User: The target is a ubiquitin-like domain-containing protein from Blenniiformes, and the binder is a nanobody.

Target sequence: LGKYIVIVYGVNKEKMTIDVCDAENELKKVTLNQLKQKIARRLPGNGESAMTDMKLIFAGERLEGDKPLSEYGLVHRSTIQLVMTLDGGLTT

Starting nanobody: QVQLQESGGGLVQAGGSLRLSCAASGSISKYFVFGWYRQAPGKQREFVAISLRRQTFYAGSVKGRFTISRDNAKNTVYLQMNSLEPEDTAVYYCNVFDGRDFYWGQGTQVTVSA

Structures and binding effects alike are computed, the effects being judged in silico from a model's rating of the interface, and nothing here is measured. Residues are numbered sequentially along each chain. The first edit is F57→I, in the second CDR loop. What does F57 do, and what happens when it becomes isoleucine?

Advisor: In the starting design, F57 packs against the target's R62. Replacing it with I is predicted to improve binding by a large margin, so F57→I is carried forward as the current lead. I57 still packs on R62 and adds K55, while the binder's I50 now reaches the target's I57. A likely reason is that a compact aliphatic side chain suits this spot better than a broad aromatic ring.

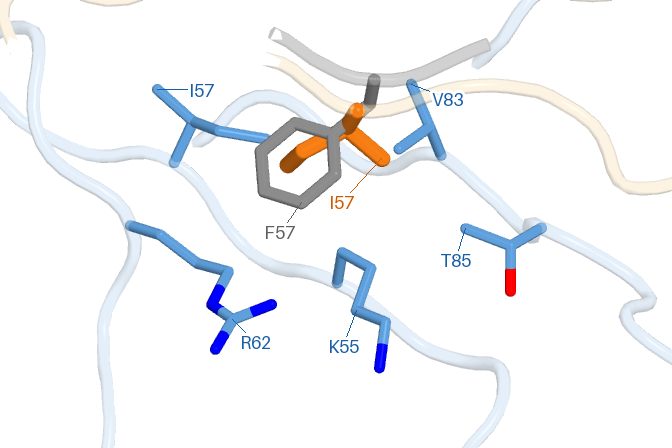
F57→I in the second CDR loop, with the old side chain in gray, the new one in orange and target residues, including K55 and R62, in blue. Throughout, dashed lines are the polar contacts of just the one model drawn; a bond that most other predictions lack is treated as absent in the text.

User: Next is L52→F, in the same loop. Does a larger hydrophobic side chain help there?

Advisor: L52 packs on the target's I57 and R62. With F in its place, the complex is predicted to be destabilized, plainly though not drastically, and the current lead stays as it was. F52 keeps both contacts and adds E61, while the binder's R45 loses its packing on V11. The contact list alone doesn't explain the loss; the extra bulk of the ring may simply fit poorly.

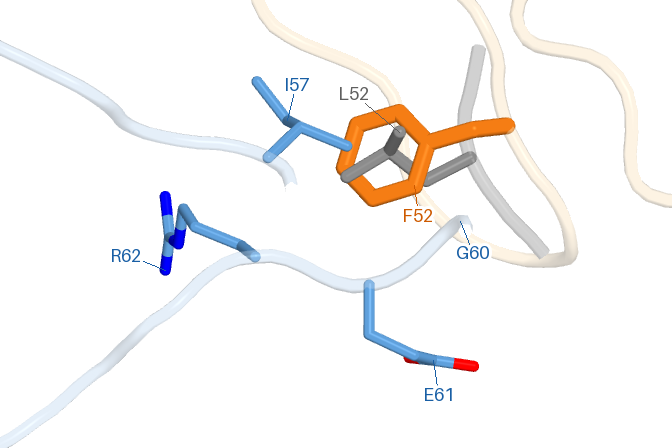
L52→F beside the target's I57, E61 and R62.

User: The following round pairs L52→S with F97→R, the second in the third CDR loop. What was each residue doing?

Advisor: L52 sits on the target's I57 and R62, and F97 packs against Y9, T79 and Q81. Together the edits are predicted to impair binding severely, so neither is kept. The model can't place the variant reliably, which leaves no trustworthy new contacts to describe. Both edits swap a hydrophobic side chain for a polar or charged one, probably costing nonpolar packing, but the pair can't show which does more harm.

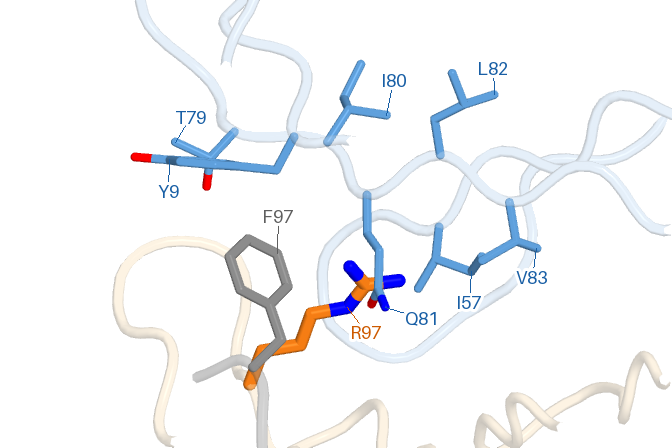
F97→R laid onto the earlier design's pose, near the target's Y9, T79 and Q81.

User: What about F32→E, in the first CDR loop?

Advisor: F32 has no steady contact with the target. Changing it to E leaves predicted binding about where it was, and the current lead is unchanged. E32 only grazes the target's A59 and G60. Elsewhere, the side chain of the binder's R53 gains a hydrogen bond to the backbone of A59, L52 picks up E61 and F47 picks up T85, while R45 lets go of V11. A position this marginal probably has little direct say in binding.

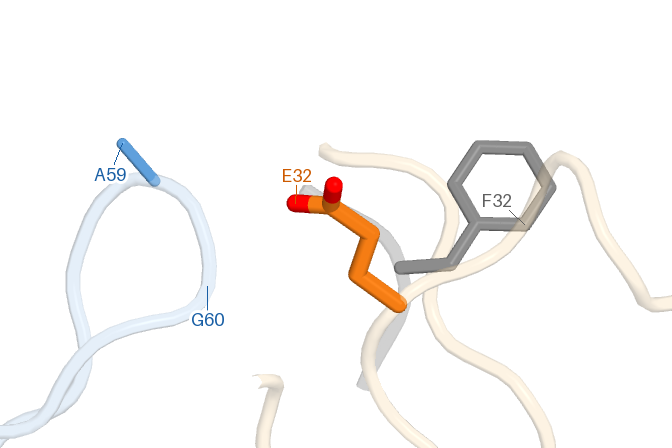
F32→E near the target's A59 and G60.

User: One residue along is V33→T, which trades a methyl group for a hydroxyl. Does the polarity matter?

Advisor: In the current lead, V33 lightly touches the target's I57, G60 and Q81. With T, the modelled interaction is neither stronger nor weaker to any meaningful degree, and V33 stays. T33 does form a hydrogen bond with Q81, and the binder's R45 no longer sits close to the like-charged K13. The gain in polar contact may be offset by the loss of some nonpolar character.

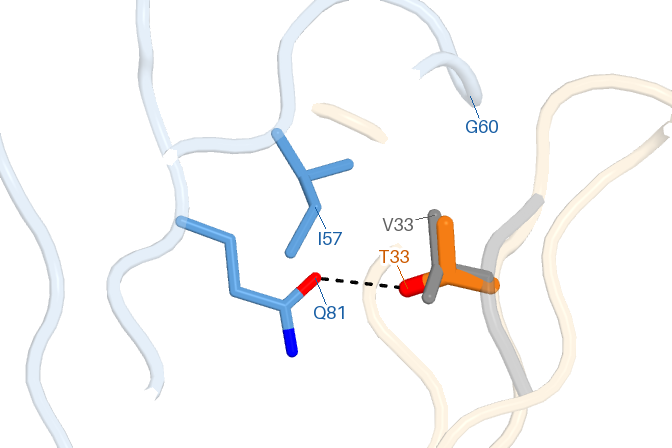
V33→T beside the target's I57, G60 and Q81.

User: Back to position 57, now with I57→T. It's a similar shape, but more polar. How does it fare?

Advisor: I57 packs on the target's K55 and R62. The T variant is predicted to diminish binding, so I57 remains in the current lead. T57 replaces the packing with a hydrogen bond to R62, and the backbone of the neighboring T56 bonds to R62 as well. Even so, the polar contacts don't seem to repay the lost hydrophobic surface.

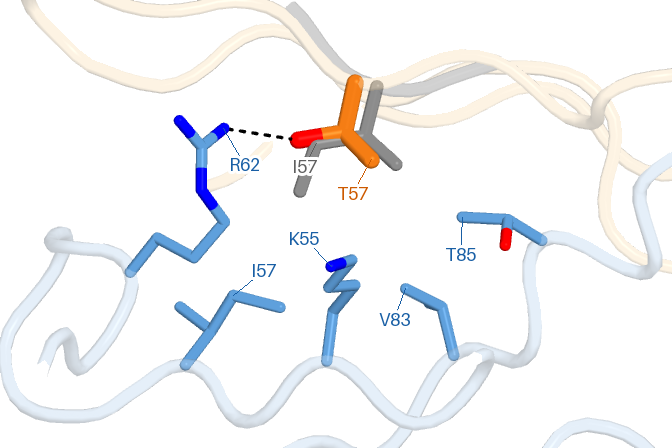
I57→T facing the target's K55 and R62.

User: Now F102→P, late in the third CDR loop. What does the phenylalanine hold?

Advisor: F102 packs on the target's Y9 and Q81. Proline there is predicted to stabilize the complex, a clear gain, and F102→P joins F57→I in the current lead. P102 keeps Y9 but gives up Q81. Around it, the binder's F47 packs on T85, L52 on E61 and W104 on V11, while R45 leaves both V11 and K13. Proline is smaller and stiffer than phenylalanine, so it may let the surroundings settle more closely while still covering the tyrosine.

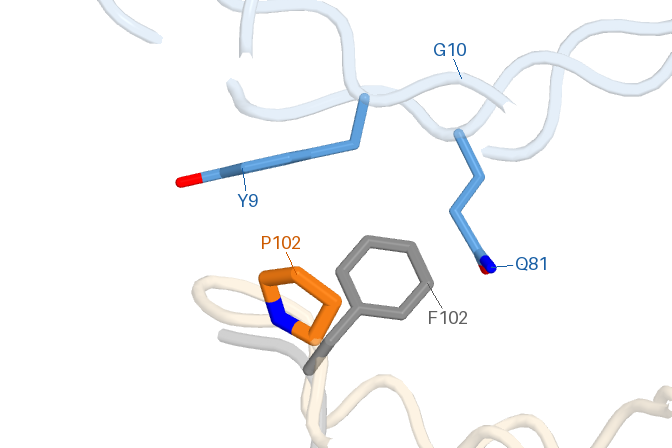
F102→P against the target's Y9, with G10 and Q81 nearby.

User: The next round combines Q55→E, in the second CDR loop, with P102→S. What do they start from?

Advisor: Q55 only brushes the target's R62 and E64, while P102 packs on Y9. The pair is predicted to bind about as well as the current lead, which therefore keeps Q55 and P102. E55 packs on R62 and forms a salt bridge with it, though it also sits near the like-charged E64. S102 still packs on Y9. A benefit from one edit could be hiding a cost from the other, but this round can't tell.

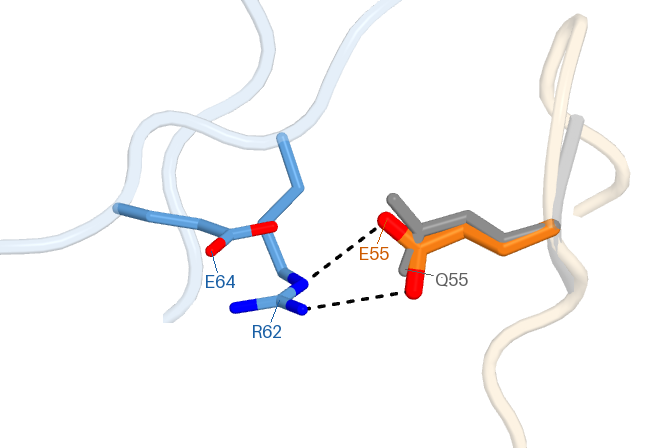
Q55→E between the target's R62 and E64.

User: Then L52→R plus I57→F, both in the second CDR loop. The second restores the starting residue at 57. What happens?

Advisor: L52 packs on the target's I57, E61 and R62, and I57 packs on R62. The double edit is predicted to impair binding drastically, and it's dropped. The modelled pose is too uncertain to read contacts from. R52 would bring a positive charge toward R62, a plausible source of repulsion, and F57 was already much the weaker choice in the first round. How the damage divides between them is unknown.

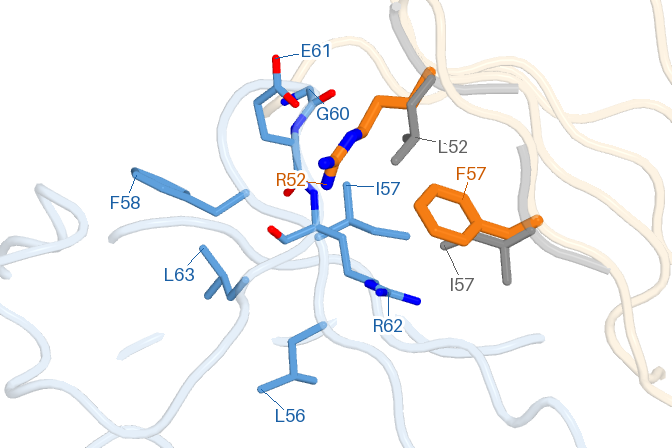
L52→R and I57→F laid onto the earlier design's pose, near the target's I57, E61 and R62.

User: What if G99→F puts a large ring in the third CDR loop?

Advisor: G99 just grazes the target's T79. Adding the ring makes no real difference to predicted binding, and G99 stays. F99 does pack on the target's A59 and G60, so here new contact doesn't translate into a stronger modelled interaction. Holding a once-flexible glycine position in place may cost about as much as the contact returns.

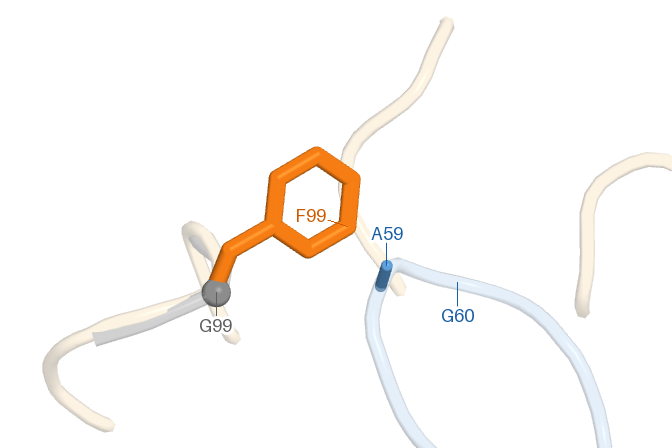
G99→F reaching the target's A59 and G60.

User: The next pair is R53→S, in the second CDR loop, with F97→L, in the third. Leucine is still hydrophobic, so is it enough?

Advisor: R53 lightly touches the target's G60, while F97 packs on Y9, T79 and Q81. Together, the edits are predicted to destabilize the complex greatly, and the current lead stands. The whole pose shifts: S53 hydrogen-bonds to E61, and L97 packs on V11 and Q81, losing Y9 and T79. The binder's P102 also comes away from Y9. Leucine lacks the broad, flat face of phenylalanine, which may matter here, but the loss of R53 could contribute too.

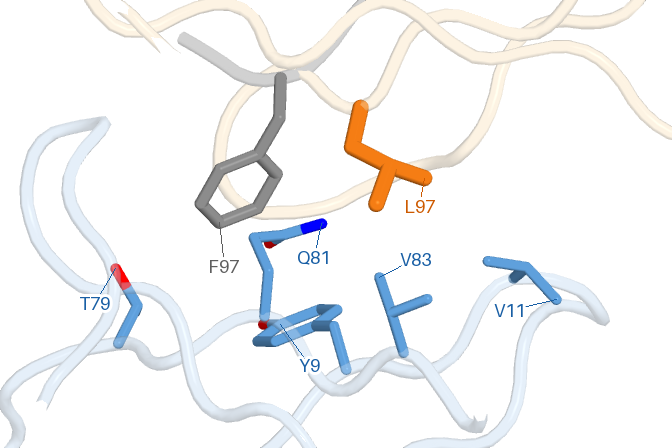
F97→L among the target's Y9, V11, T79 and Q81.

User: And R100→Y, also in the third CDR loop?

Advisor: R100 makes only slight contact with the target's Y9 and T79. With Y, predicted binding holds level, so R100 is retained. Y100 touches the same two residues just as lightly. Since neither side chain engages the target firmly, the swap from charge to aromatic ring probably has little to act on.

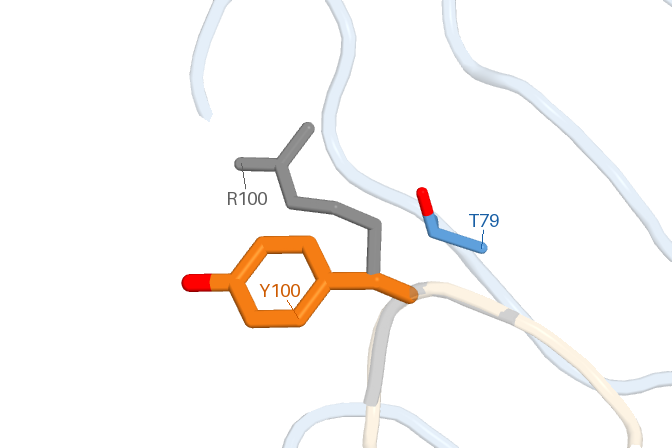
R100→Y near the target's T79.

User: Next come I50→A, in the second CDR loop, and G99→P, in the third, made together. What is at stake?

Advisor: I50 packs on the target's I57, while G99 barely reaches T79. The pair is predicted to leave binding essentially unchanged, and neither edit is adopted. A50 has no steady contact with the target, P99 still only skims T79, and the binder's I57 loses its packing on R62. F97, however, gains packing on I80. That new contact may offset some of what is lost, though the round can't separate the two edits.

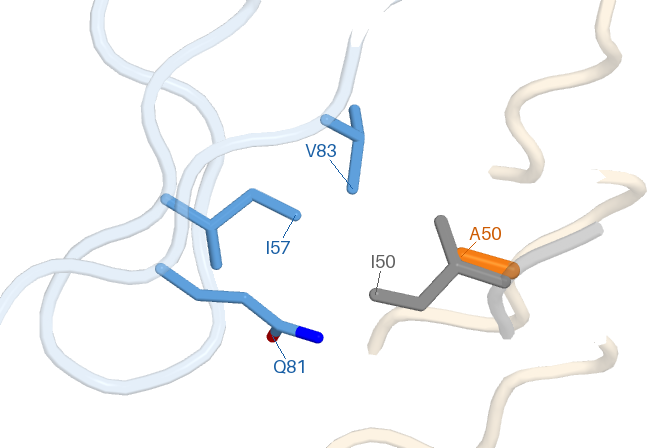
I50→A beside the target's I57, Q81 and V83.

User: Position 57 again: I57→N. Could an amide work better with the arginine?

Advisor: I57 packs on the target's R62. Asparagine is predicted to diminish binding by a large margin, so I57 is kept. N57 does hydrogen-bond to R62, just as T57 did, and again that falls short. Asparagine is more polar than threonine and has no methyl group to offer, which fits its steeper predicted loss.

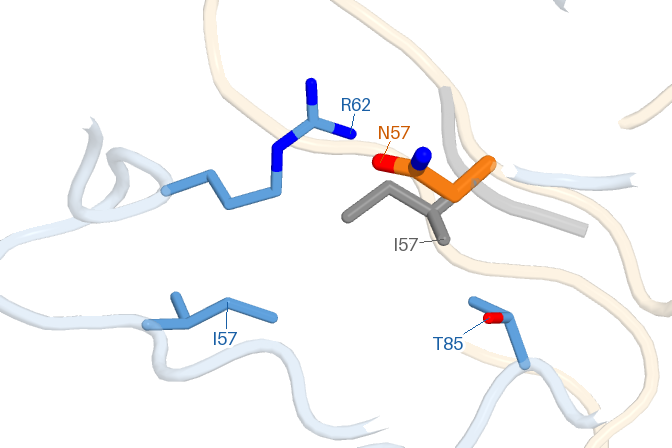
I57→N facing the target's R62, with I57 and T85 nearby.

User: The next round joins F32→E with Q55→E. Both have appeared before, in other settings. What do they do together?

Advisor: In the current lead, F32 has no steady contact with the target, and Q55 only skims R62 and E64. The pair is predicted to boost binding clearly, and both edits are carried forward. E32 still makes no steady contact. E55 packs on R62 and forms a salt bridge with it, despite the like charge of E64 nearby. The binder's R53 also hydrogen-bonds to the backbone of A59 and, backbone to backbone, to G60. The salt bridge is a reasonable explanation, but the gain belongs to the pair.

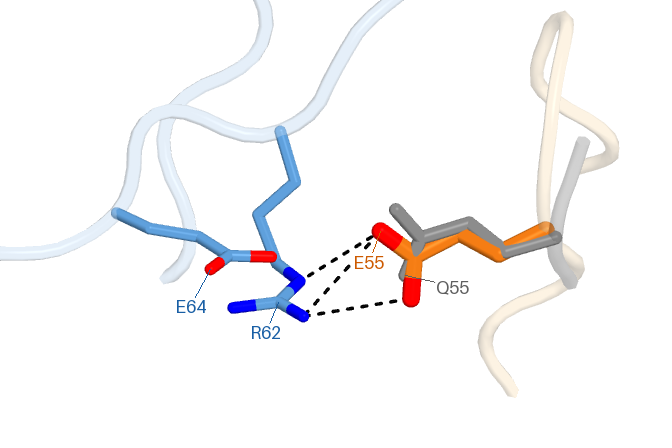
Q55→E between the target's R62 and E64, from the round that also changes F32.

User: What does the hydroxyl of Y58 contribute? The edit is Y58→F, in the second CDR loop.

Advisor: Y58 barely touches the target's T85. Removing the hydroxyl has no appreciable predicted effect, and Y58 stays in the current lead. F58 makes the same faint contact, so the hydroxyl doesn't appear to matter to this interface.

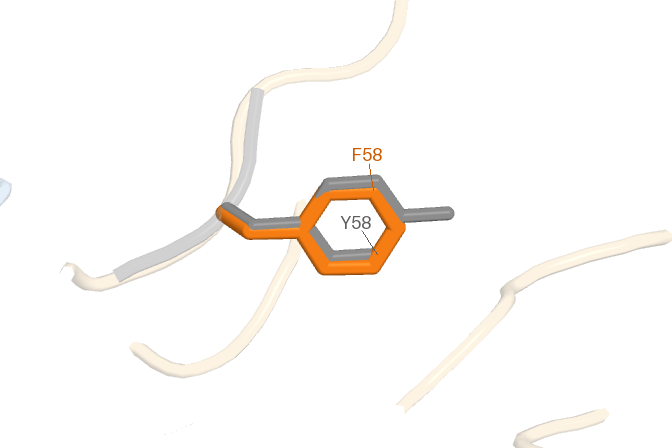
Y58→F in the second CDR loop, with no target residue close enough to be drawn.

User: Now E55→Y, which tests the new glutamate on its own. Can an aromatic ring take over?

Advisor: E55 packs on the target's R62 and pairs with its charge, while sitting close to E64. With Y, the modelled interaction gets weaker, and E55 is kept. Y55 only grazes E61 and E64. The binder's I57 gains K55, but R53 no longer packs on E61. Losing the opposite charge to R62 is the likeliest cause, and this time the edit stands alone.

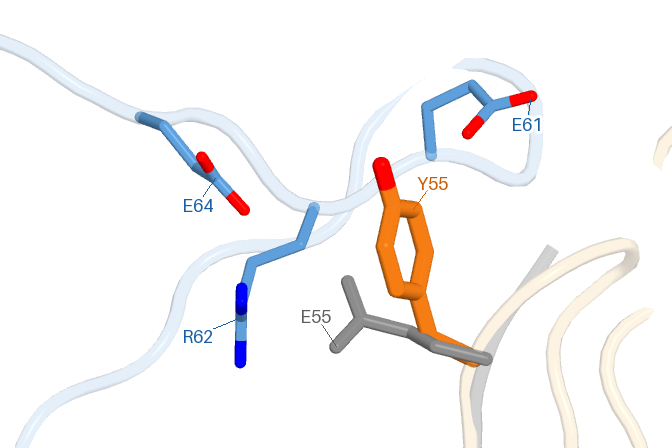
E55→Y near the target's E61, R62 and E64.

User: And R54→K, again in the second CDR loop, which keeps the positive charge?

Advisor: R54 forms a salt bridge with the target's E61. Lysine is predicted to bind about equally well, so R54 stays. K54 keeps the salt bridge and packs on E61 too. Positive charge seems to be what counts here, more than the exact shape of the group carrying it.

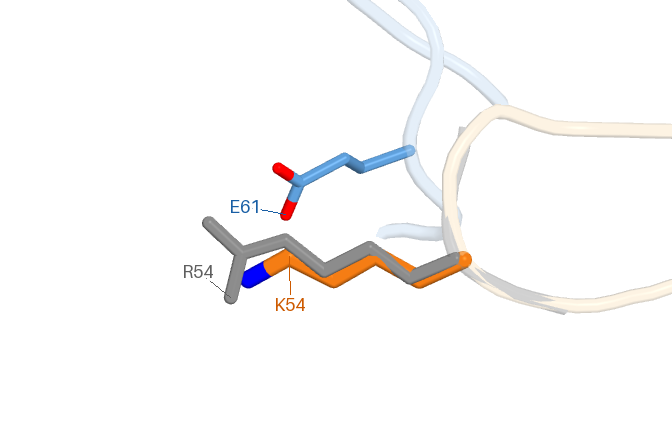
R54→K beside the target's E61.

User: Which design is the best overall, and how does it differ from the start?

Advisor: It's the one combining F32→E, Q55→E, F57→I and F102→P, and it's predicted to bind far better than the starting nanobody.

Best design: QVQLQESGGGLVQAGGSLRLSCAASGSISKYEVFGWYRQAPGKQREFVAISLRRETIYAGSVKGRFTISRDNAKNTVYLQMNSLEPEDTAVYYCNVFDGRDPYWGQGTQVTVSA

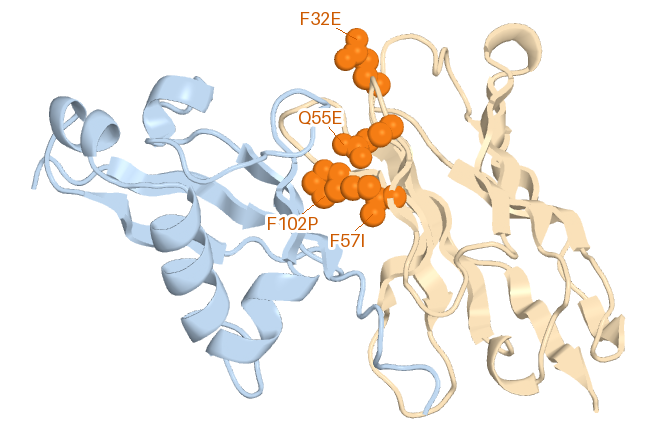
The whole complex, with the target in pale blue, the binder in pale orange and the side chains that differ from the start as orange spheres.

User: So what does this target want from a binder?

Advisor: The predictions favor a hydrophobic core flanked by matched charges. Position 57 is the clearest case: facing R62, it calls for a compact aliphatic side chain. Isoleucine outdoes phenylalanine, threonine and asparagine, even though the last two hydrogen-bond to that arginine. Position 52, over the target's I57, E61 and R62, favors leucine. Phenylalanine is worse there, and serine and arginine appear only in pairs that fail badly.

Position 97 probably needs its aromatic ring against T79 and Q81, though both of its replacements were tested alongside another edit. At 102, proline covers Y9 better than phenylalanine does; serine was tried only in a pair that broke even.

Around that core, charge should complement the target. An acidic residue at 55 suits R62, and a basic one at 54 suits E61. R53 also reaches E61 and the backbone of A59, but its own weight is untested in isolation.

Positions 33, 58 and 100 tolerate the single changes tried, as does 99, so they offer room for other needs. What to avoid is polarity at 57, extra bulk at 52, and trusting a new contact to mean tighter predicted binding: several edits here gain one and end up level or worse.